# Mutating a nanobody against 2-iminobutanoate/2-iminopropanoate deaminase

Target deaminase sequence: MFEVIDTGADPSDVPVSEAVRAGGLFWSVHVSEDPVTGEPVFGDIETQARRTLQNLEIAIRAAGGSLANVVQMQVFLTERADAPGMNRIYTEFFREPYPVRATVVVKELITPGLRIEVLAHAVLDSA

Starting nanobody sequence: EVQLVESGGGLVQPGGSLRLSCVGSGRSISSYSMGWYRQAPGQEPEFLARIKTSGKIHYADSVKGRFTISRDLAKSTVYLQMDYLKPEDTAVYYCNARDPRWIDFAWGQGTQVTVSS

Structure prediction before any mutation:
């Protein structure tokens, strides 16, 4: 049993929760989109990575946590050449100790023009 | 799969009005969140308006009060009424459909709007 996190987003038309928690555990998924309307935010990888990670931060704060609670990240890119730019932005949001991370290049994301998607897992119990 | 065709673009003077239409075929638009974007040369696409399957409507701040989105489900058509047009509204306008079940994002081919004296 899990609870859906209210991130302030408008009700979704898709069969996906942006963020959920179960006990002290947290799961979320984010792309480069407006955190309220869900409209894509296009641009280069730095623009999209920043929007995507800001959306993660909004979601985990809504769950009562912070980025320091994130223990695992899965990063999906559409272009290998985007990895350096993504990493530059990533280090604006994460500092040591870093969560574990898988970074992979996929053929495409569902929304054309989006270049990054992330899955995050966190442990919200700070005690 | 839904196919989208925009129409209604053209040349208009500042202060004028245009009504854009977007006809969906292949599937009923009633199952889609329908929206409008525009893109000027060398710029990123800009969100304008969306009407969700629930009927809830969102507008970008840049067009709120001047643009109105609506739909006619019987005609499988979504509209964008654009009033008080300005030169900065010049762009190619795109209709899009978002399929909530499969997270699909279809575009039309676009229609040119030019606002010039």
């Amino acid at each position: 049993m899990f609870e859906v996190i209210d991130t302030g987003a408008d009700p979704s038309d898709v069969p996906v929760s942006e963020a959920v928690r179960a006990g002290g555990l947290f799961w979320s998924v984010h792309v480069s989109e407006d955190p309220v309307t869900g409209e894509p935010v296009f641009g280069d990888i730095e623009t999209q990575a920043r929007r995507t990670l800001q959306n993660l931060e909004i979601a985990i704060r809504a769950a009562g946590g912070s980025l320091a609670n994130v223990v695992q990240m899965q990063v999906f890119l559409t272009e290998r050449a985007d990895a350096p730019g993504m990493n530059r932005i990533y280090t604006e949001f994460f500092r040591e100790p870093y969560p574990v991370r898988a970074t992979v290049v996929v053929k495409e994301l569902i929304t054309p023009g989006l270049r990054i998607e992330v899955l995050a897992h966190a442990v919200l119990d700070s005690a | 799969e839904v196919q989208l065709v925009e129409s209604g673009g053209g040349l208009v003077q500042p202060g004028g009005s245009l009504r854009l239409s977007c006809v969906g075929s292949g599937r009923s638009i009633s199952s889609y969140s329908m929206g409008w974007y525009r893109q000027a040369p060398g710029q990123e696409p800009e969100f304008l308006a969306r009407i969700k399957t629930s009927g809830k409507i969102h507008y970008a701040d840049s067009v709120k009060g001047r643009f109105t989105i609506s739909r006619d489900l019987a005609k499988s058509t979504v509209y964008l009424q654009m009033d008080y047009l300005k030169p900065e509204d010049t762009a190619v306008y795109y209709c899009n459909a978002r399929d909530p079940r499969w997270i699909d994002f279809a575009w039309g081919q676009g229609t040119q709007v030019t606002v010039s004296s």

The starting binder sits on target loops that mix acidic and nonpolar side chains. Its framework and CDR2 surround target Glu39, the framework also covers target Phe42, and CDR3 reaches target Val14, Pro40 and Ile110. Numbering is sequential along each chain, and residues belong to the binder unless assigned to the target. All structures and binding effects here are computed predictions, not measurements.

## Round 1

Pro100→Ser replaces a CDR3 proline resting against target Asp13. With serine present, the binder's predicted hold stays about the same, and the starting design remains the current lead. Serine keeps the contact, which apparently does not require the proline ring.

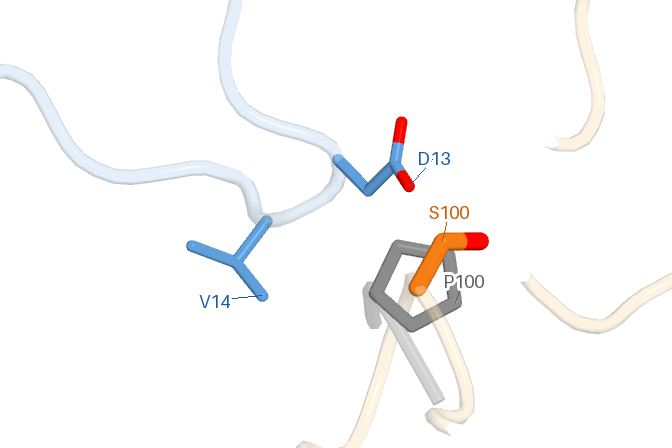
Pro100→Ser, with the old side chain gray, the new one orange, and target Asp13 and Val14 blue. Each close-up shows one of several predicted models, with close polar atoms joined by dashes; the description keeps to bonds found in a majority of the models.

## Round 2

Phe105→Val shrinks a CDR3 residue lying against target Pro40 and Thr111. The variant's predicted binding underperforms the current lead, and it is dropped. No reliable pose emerges, but valine is probably too short to cover the same surface.

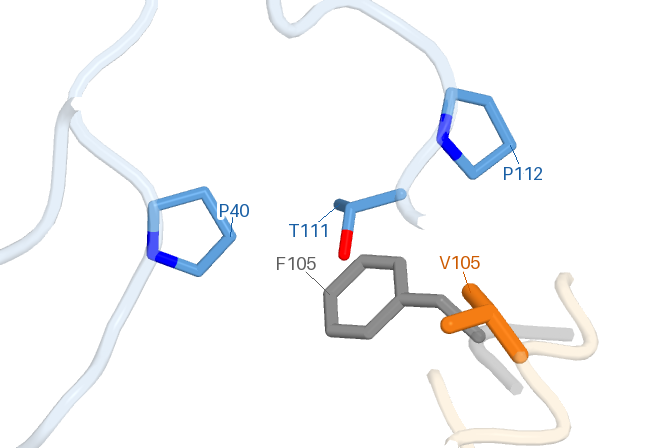
Phe105→Val beside target Pro40, Thr111 and Pro112.

## Round 3

Arg50→Met changes a CDR2 residue that lies against target Glu39 and forms a salt bridge with it. Carrying methionine, the binder is expected to attach far less firmly, so arginine stays. The complex cannot be modelled confidently, plausibly because a neutral side chain leaves the acid without its countercharge.

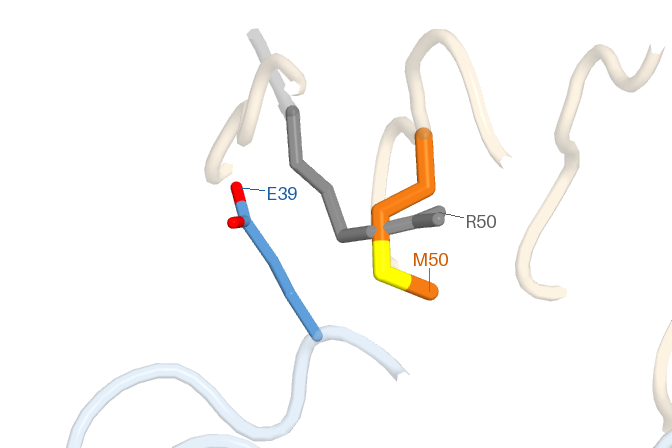
Arg50→Met beside target Glu39.

## Round 4

Thr53→Ser and Lys56→Arg in CDR2 accompany Pro100→Ala and Trp102→Tyr in CDR3. Thr53 grazes target Asp13, which Pro100 also contacts; Lys56 pairs with target Asp10, and Trp102 brushes target Ile110. Modelling suggests essentially unchanged binding, and the set is not kept.

Ser53 hydrogen-bonds to target Asp13, Arg56 keeps the salt bridge, and Ala100 meets target Val14. Tyr102 has no steady partner, and Ile103 and Phe105 lose some packing, so gains and losses may cancel.

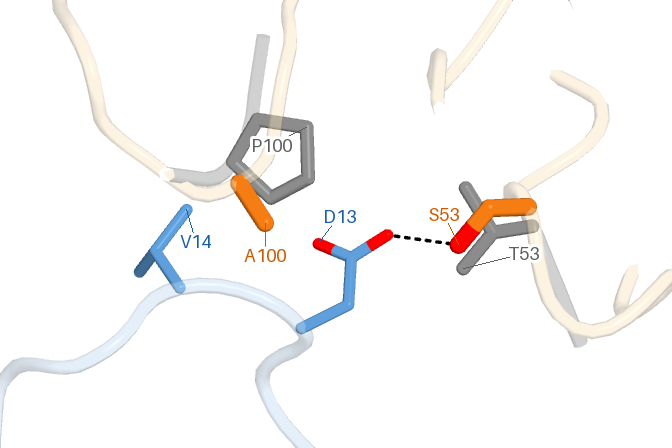
Pro100→Ala and Thr53→Ser beside target Asp13 and Val14.

## Round 5

Arg50→Tyr puts an aromatic ring in place of the salt-bridge partner of target Glu39. The predicted effect is strongly unfavorable for binding, and the mutation is discarded. The pose is again uncertain, suggesting that bulk and a hydroxyl cannot replace arginine's charged group.

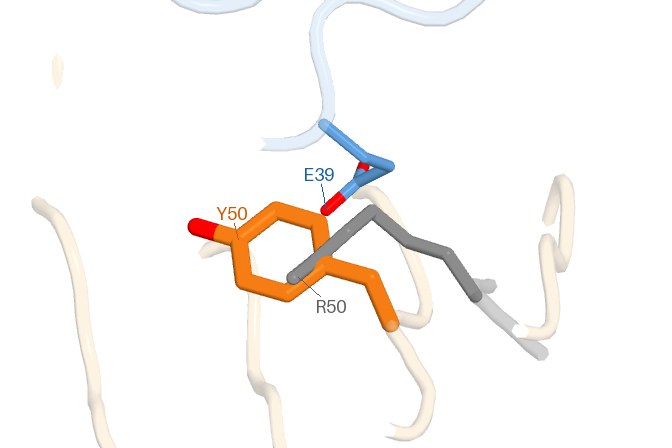
Arg50→Tyr beside target Glu39.

## Round 6

Arg50→Lys, Lys52→Gly, Pro100→Lys and Ile103→Met span CDR2 and CDR3. Arg50 pairs with target Glu39, Lys52 skims target Asp10 and nearby residues, Pro100 meets target Asp13, and Ile103 contacts target Val14 and Ile110. The modelled interface binds far worse, and the current lead stands.

No dependable pose is available. Lysine may not reproduce arginine's geometry at position 50, but any of the mutations could be responsible.

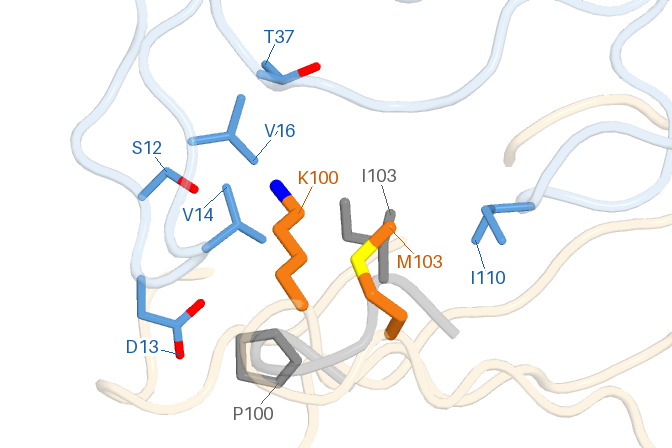
Pro100→Lys and Ile103→Met near target Asp13, Val14, Val16 and Ile110.

## Round 7

Asp99→Lys, Arg101→Leu, Trp102→Phe and Ile103→Val rework CDR3. Asp99 and Arg101 have no steady contacts, Trp102 grazes target Ile110, and Ile103 rests on target Val14 and Ile110. Provided all four are present, the hold is predicted to tighten greatly, and this variant becomes the current lead.

Leu101 meets target Pro15 and Val103 keeps target Ile110, while Lys99 and Phe102 lack stable partners. Lys52 gains a salt bridge to target Asp10, and Phe105 moves from target Pro40 to Ile110. Arg98 trades its bonds to target Glu33 and Gly38 for packing against target Pro40. A better nonpolar fit may contribute, though this round isolates no single mutation.

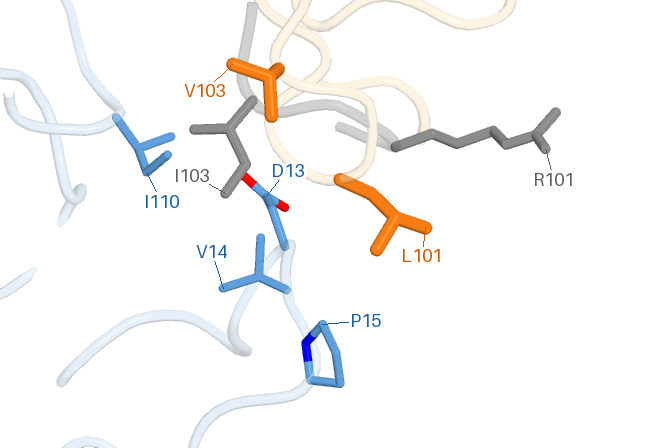
Ile103→Val and Arg101→Leu near target Val14, Pro15 and Ile110, with the old binder laid onto the new pose.

## Round 8

Asp104→Phe replaces a CDR3 acid that has no lasting target contact. Predicted binding falls far short of the current lead, and the mutation is set aside. Phenylalanine finds no partner either, and Arg98 leaves target Pro40. These contacts do not explain so large a loss.

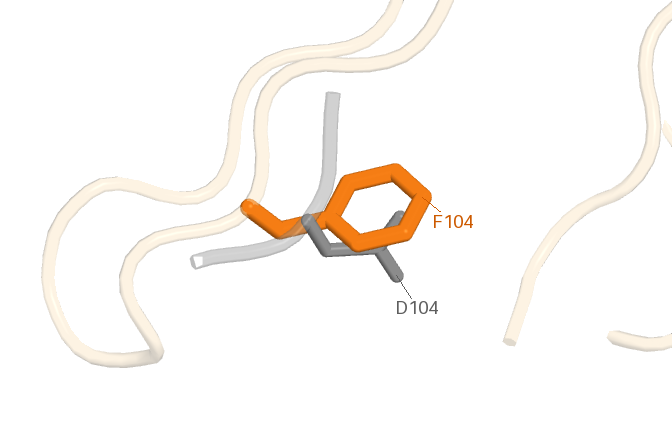
Asp104→Phe, with no target residue close enough to draw.

## Round 9

Leu101→Arg restores the original residue where leucine touches target Pro15. With arginine back, the binder is expected to attach far less firmly, so leucine stays. Arginine only skims target Asp13 and Val14. This reversion isolates Leu101 as important to the current lead, probably through nonpolar packing.

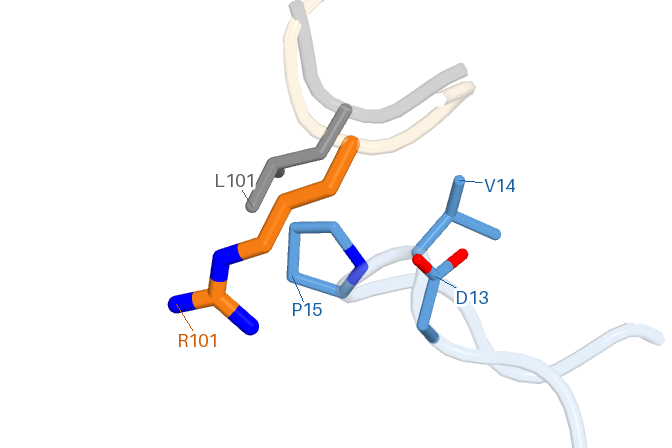
Leu101→Arg beside target Asp13, Val14 and Pro15.

## Round 10

Phe105→His alters the ring covering target Ile110, Thr111 and Pro112. The calculation suggests much poorer binding, and phenylalanine is retained. Histidine reaches only target Pro112. Together with the valine result, this implies that the patch prefers a large nonpolar side chain.

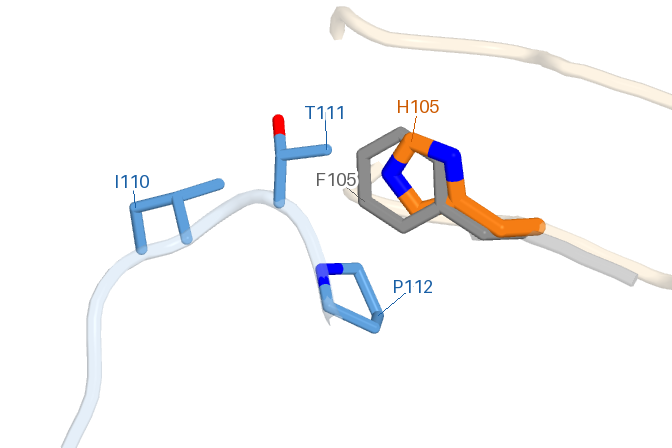
Phe105→His beside target Ile110, Thr111 and Pro112.

## Round 11

Lys52→Arg conserves the charge of a CDR2 residue salt-bridged to target Asp10. The computed effect on binding is strongly unfavorable, and lysine stays. No trustworthy pose results; arginine's larger head may not fit where lysine does.

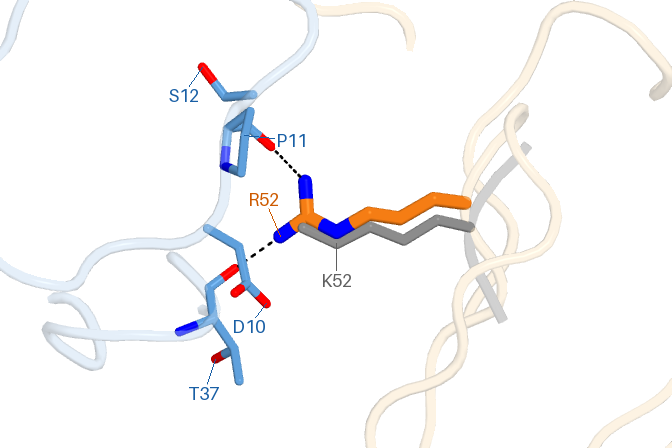
Lys52→Arg beside target Asp10, Pro11, Ser12 and Thr37.

## Round 12

His58→Gln changes a CDR2 residue that touches target Asp10 and Thr37 and hydrogen-bonds to the former. The interface is predicted to bind worse, so histidine remains. Glutamine keeps only target Thr37, and Arg98 leaves target Pro40. Either loss of contact could account for the decline.

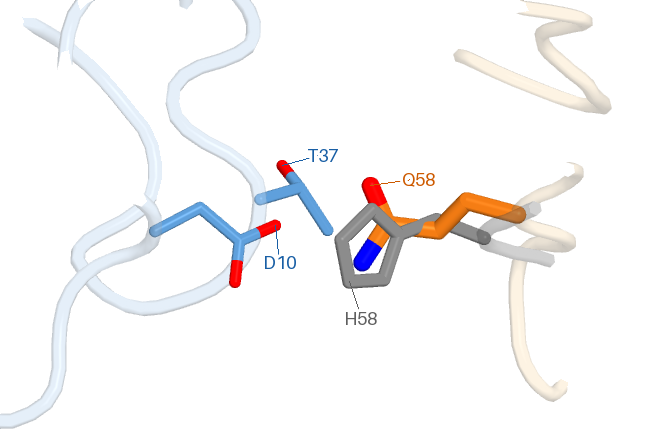
His58→Gln beside target Asp10 and Thr37.

## Round 13

Pro100→Ser returns in the reworked CDR3, where proline still meets target Asp13. With serine in place, the predicted hold tightens, and the variant becomes the current lead.

The pose shifts, bringing Ser100 against target Val14. Leu101 now lies among target Val31, Glu33, Pro40 and Thr111, with a backbone hydrogen bond to the last. Phe102 reaches target Glu18 and Val31 and the target's strand residues Val29, His30 and Glu117. Arg98 bonds to the backbone of target Thr37 and Gly38, while Lys56 and His58 lose their bonds to target Asp10. Removing proline may free the loop to seat Leu101 and Phe102, both absent in round 1.

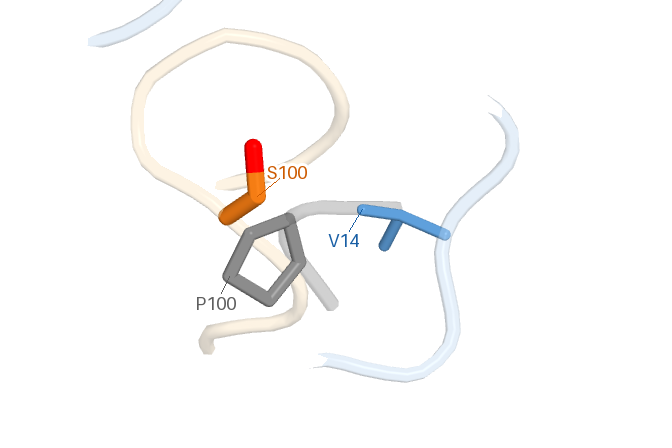
Pro100→Ser beside target Val14, with the old binder laid onto the new pose.

## Round 14

His58→Tyr, Lys99→Gly, Leu101→Arg and Phe102→Ser come together. His58 grazes target Thr37, Lys99 rests on target Val14, and Leu101 and Phe102 both adjoin target Val31. The variant's computed binding greatly underperforms the current lead, and none is kept.

In a shifted pose, Tyr58 hydrogen-bonds to target Asp10, but Arg101 has no steady contact, and Gly99 and Ser102 only brush the target. Lost CDR3 packing probably outweighs the new polar contacts.

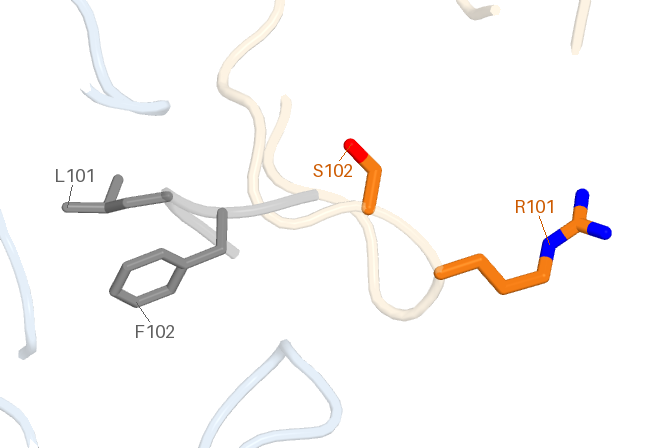
Leu101→Arg and Phe102→Ser, with the old binder laid onto the new pose and no target residue close enough to draw.

## Round 15

Asp104→Phe is repeated, with the aspartate now grazing target Ile110. Carrying phenylalanine, the binder is expected to attach more firmly, and it becomes the current lead.

The ring also only grazes target Ile110, while Tyr37, Arg98 and Val103 lose contacts with target Pro40, Thr37 and Val16, respectively. The contacts do not explain the gain, but the contrast with round 8 suggests that it depends on Ser100.

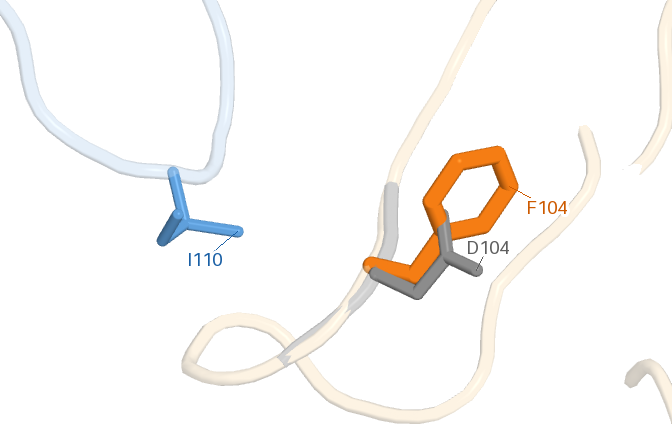
Asp104→Phe beside target Ile110.

## Round 16

Phe102→Arg replaces the ring lying among target Glu18, Val29, His30, Val31 and Glu117. Modelling suggests poorer binding, and phenylalanine stays. Arginine contacts only the two valines and forms no salt bridge with either acid, so this patch seems to reward aromatic packing over charge.

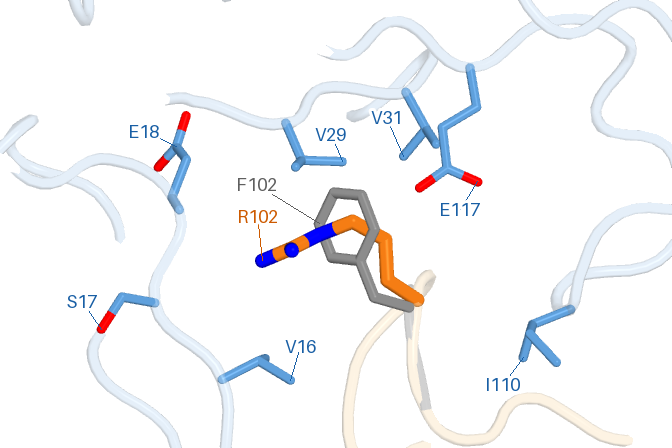
Phe102→Arg near target Glu18, Val29, Val31 and Glu117.

## Round 17

Lys99→Trp, Leu101→Tyr, Val103→Trp and Phe104→Met all fall in CDR3. Lys99 and Val103 touch target Val14, Leu101 sits by target Val31 and Pro40, and Phe104 skims target Ile110. The predicted effect is strongly unfavorable for binding, and the set is dropped.

The pose shifts: Tyr101 meets target Pro15, Trp103 meets target Ile110, and Trp99 and Met104 make little or no contact. Phe102 loses target Glu18 and Val29. The larger rings may prevent the loop from seating.

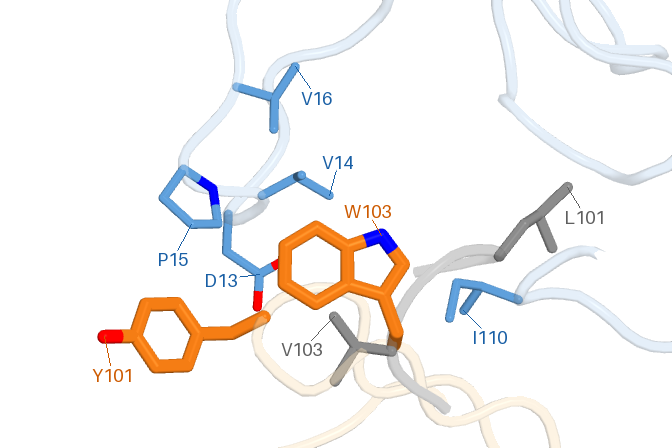
Leu101→Tyr and Val103→Trp near target Val14, Pro15 and Ile110, with the old binder laid onto the new pose.

## Round 18

Arg98→Val replaces a CDR3 residue bonded to the backbone of target Gly38 and salt-bridged to target Glu39. The modelled interface binds about the same, and the current lead is unchanged. Valine has no steady contact, Phe105 gains target Pro112, and Leu101 loses packing against target Thr111. Arg98 may be dispensable because Arg50 already pairs with the same acid.

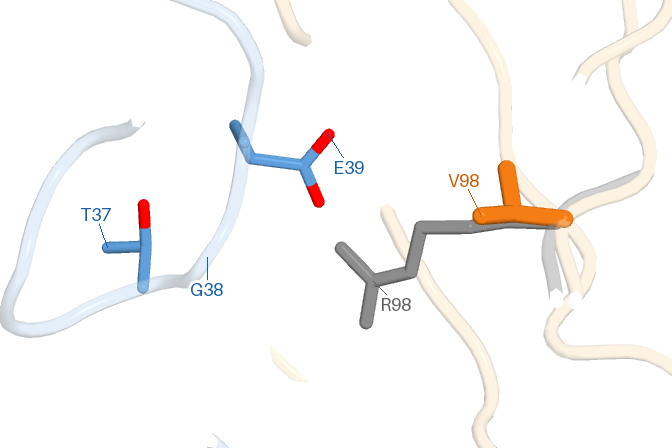
Arg98→Val beside target Thr37, Gly38 and Glu39.

## The final design and what the target favors

The best design comes from round 15 and carries Asp99→Lys, Pro100→Ser, Arg101→Leu, Trp102→Phe, Ile103→Val and Asp104→Phe. It is predicted to bind far better than the start, with a confidently modelled interface.

Final sequence: EVQLVESGGGLVQPGGSLRLSCVGSGRSISSYSMGWYRQAPGQEPEFLARIKTSGKIHYADSVKGRFTISRDLAKSTVYLQMDYLKPEDTAVYYCNARKSLFVFFAWGQGTQVTVSS

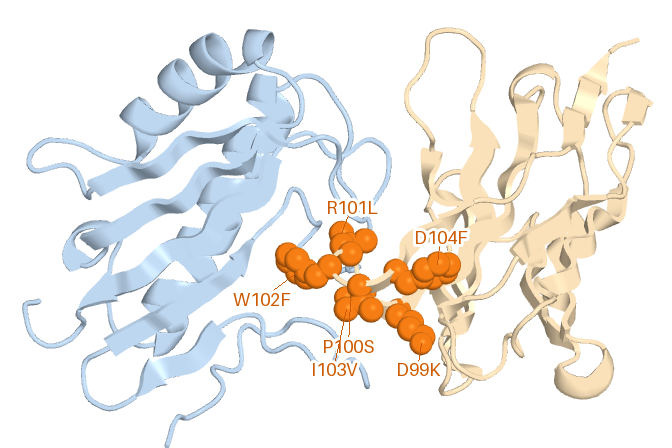
The final complex, with the target pale blue, the binder pale orange and the changed side chains as orange spheres.

The predictions favor specific positive side chains opposite the target's acidic loops: Arg50 for target Glu39, flanked by Tyr37 and Phe47, and Lys52 for target Asp10. Nearby, histidine is preferred to glutamine at position 58. In CDR3 they favor nonpolar packing, with Leu101 by target Val31 and Pro40, Phe102 against the target's strands, and Phe105 over target Pro40 and Thr111. Ser100 helps in the reworked loop, and Phe104 helps only alongside it.

The predictions argue against neutral residues at binder position 50, arginine at 52, 101 or 102, smaller or more polar residues at 105, and adding several bulky rings to CDR3 at once.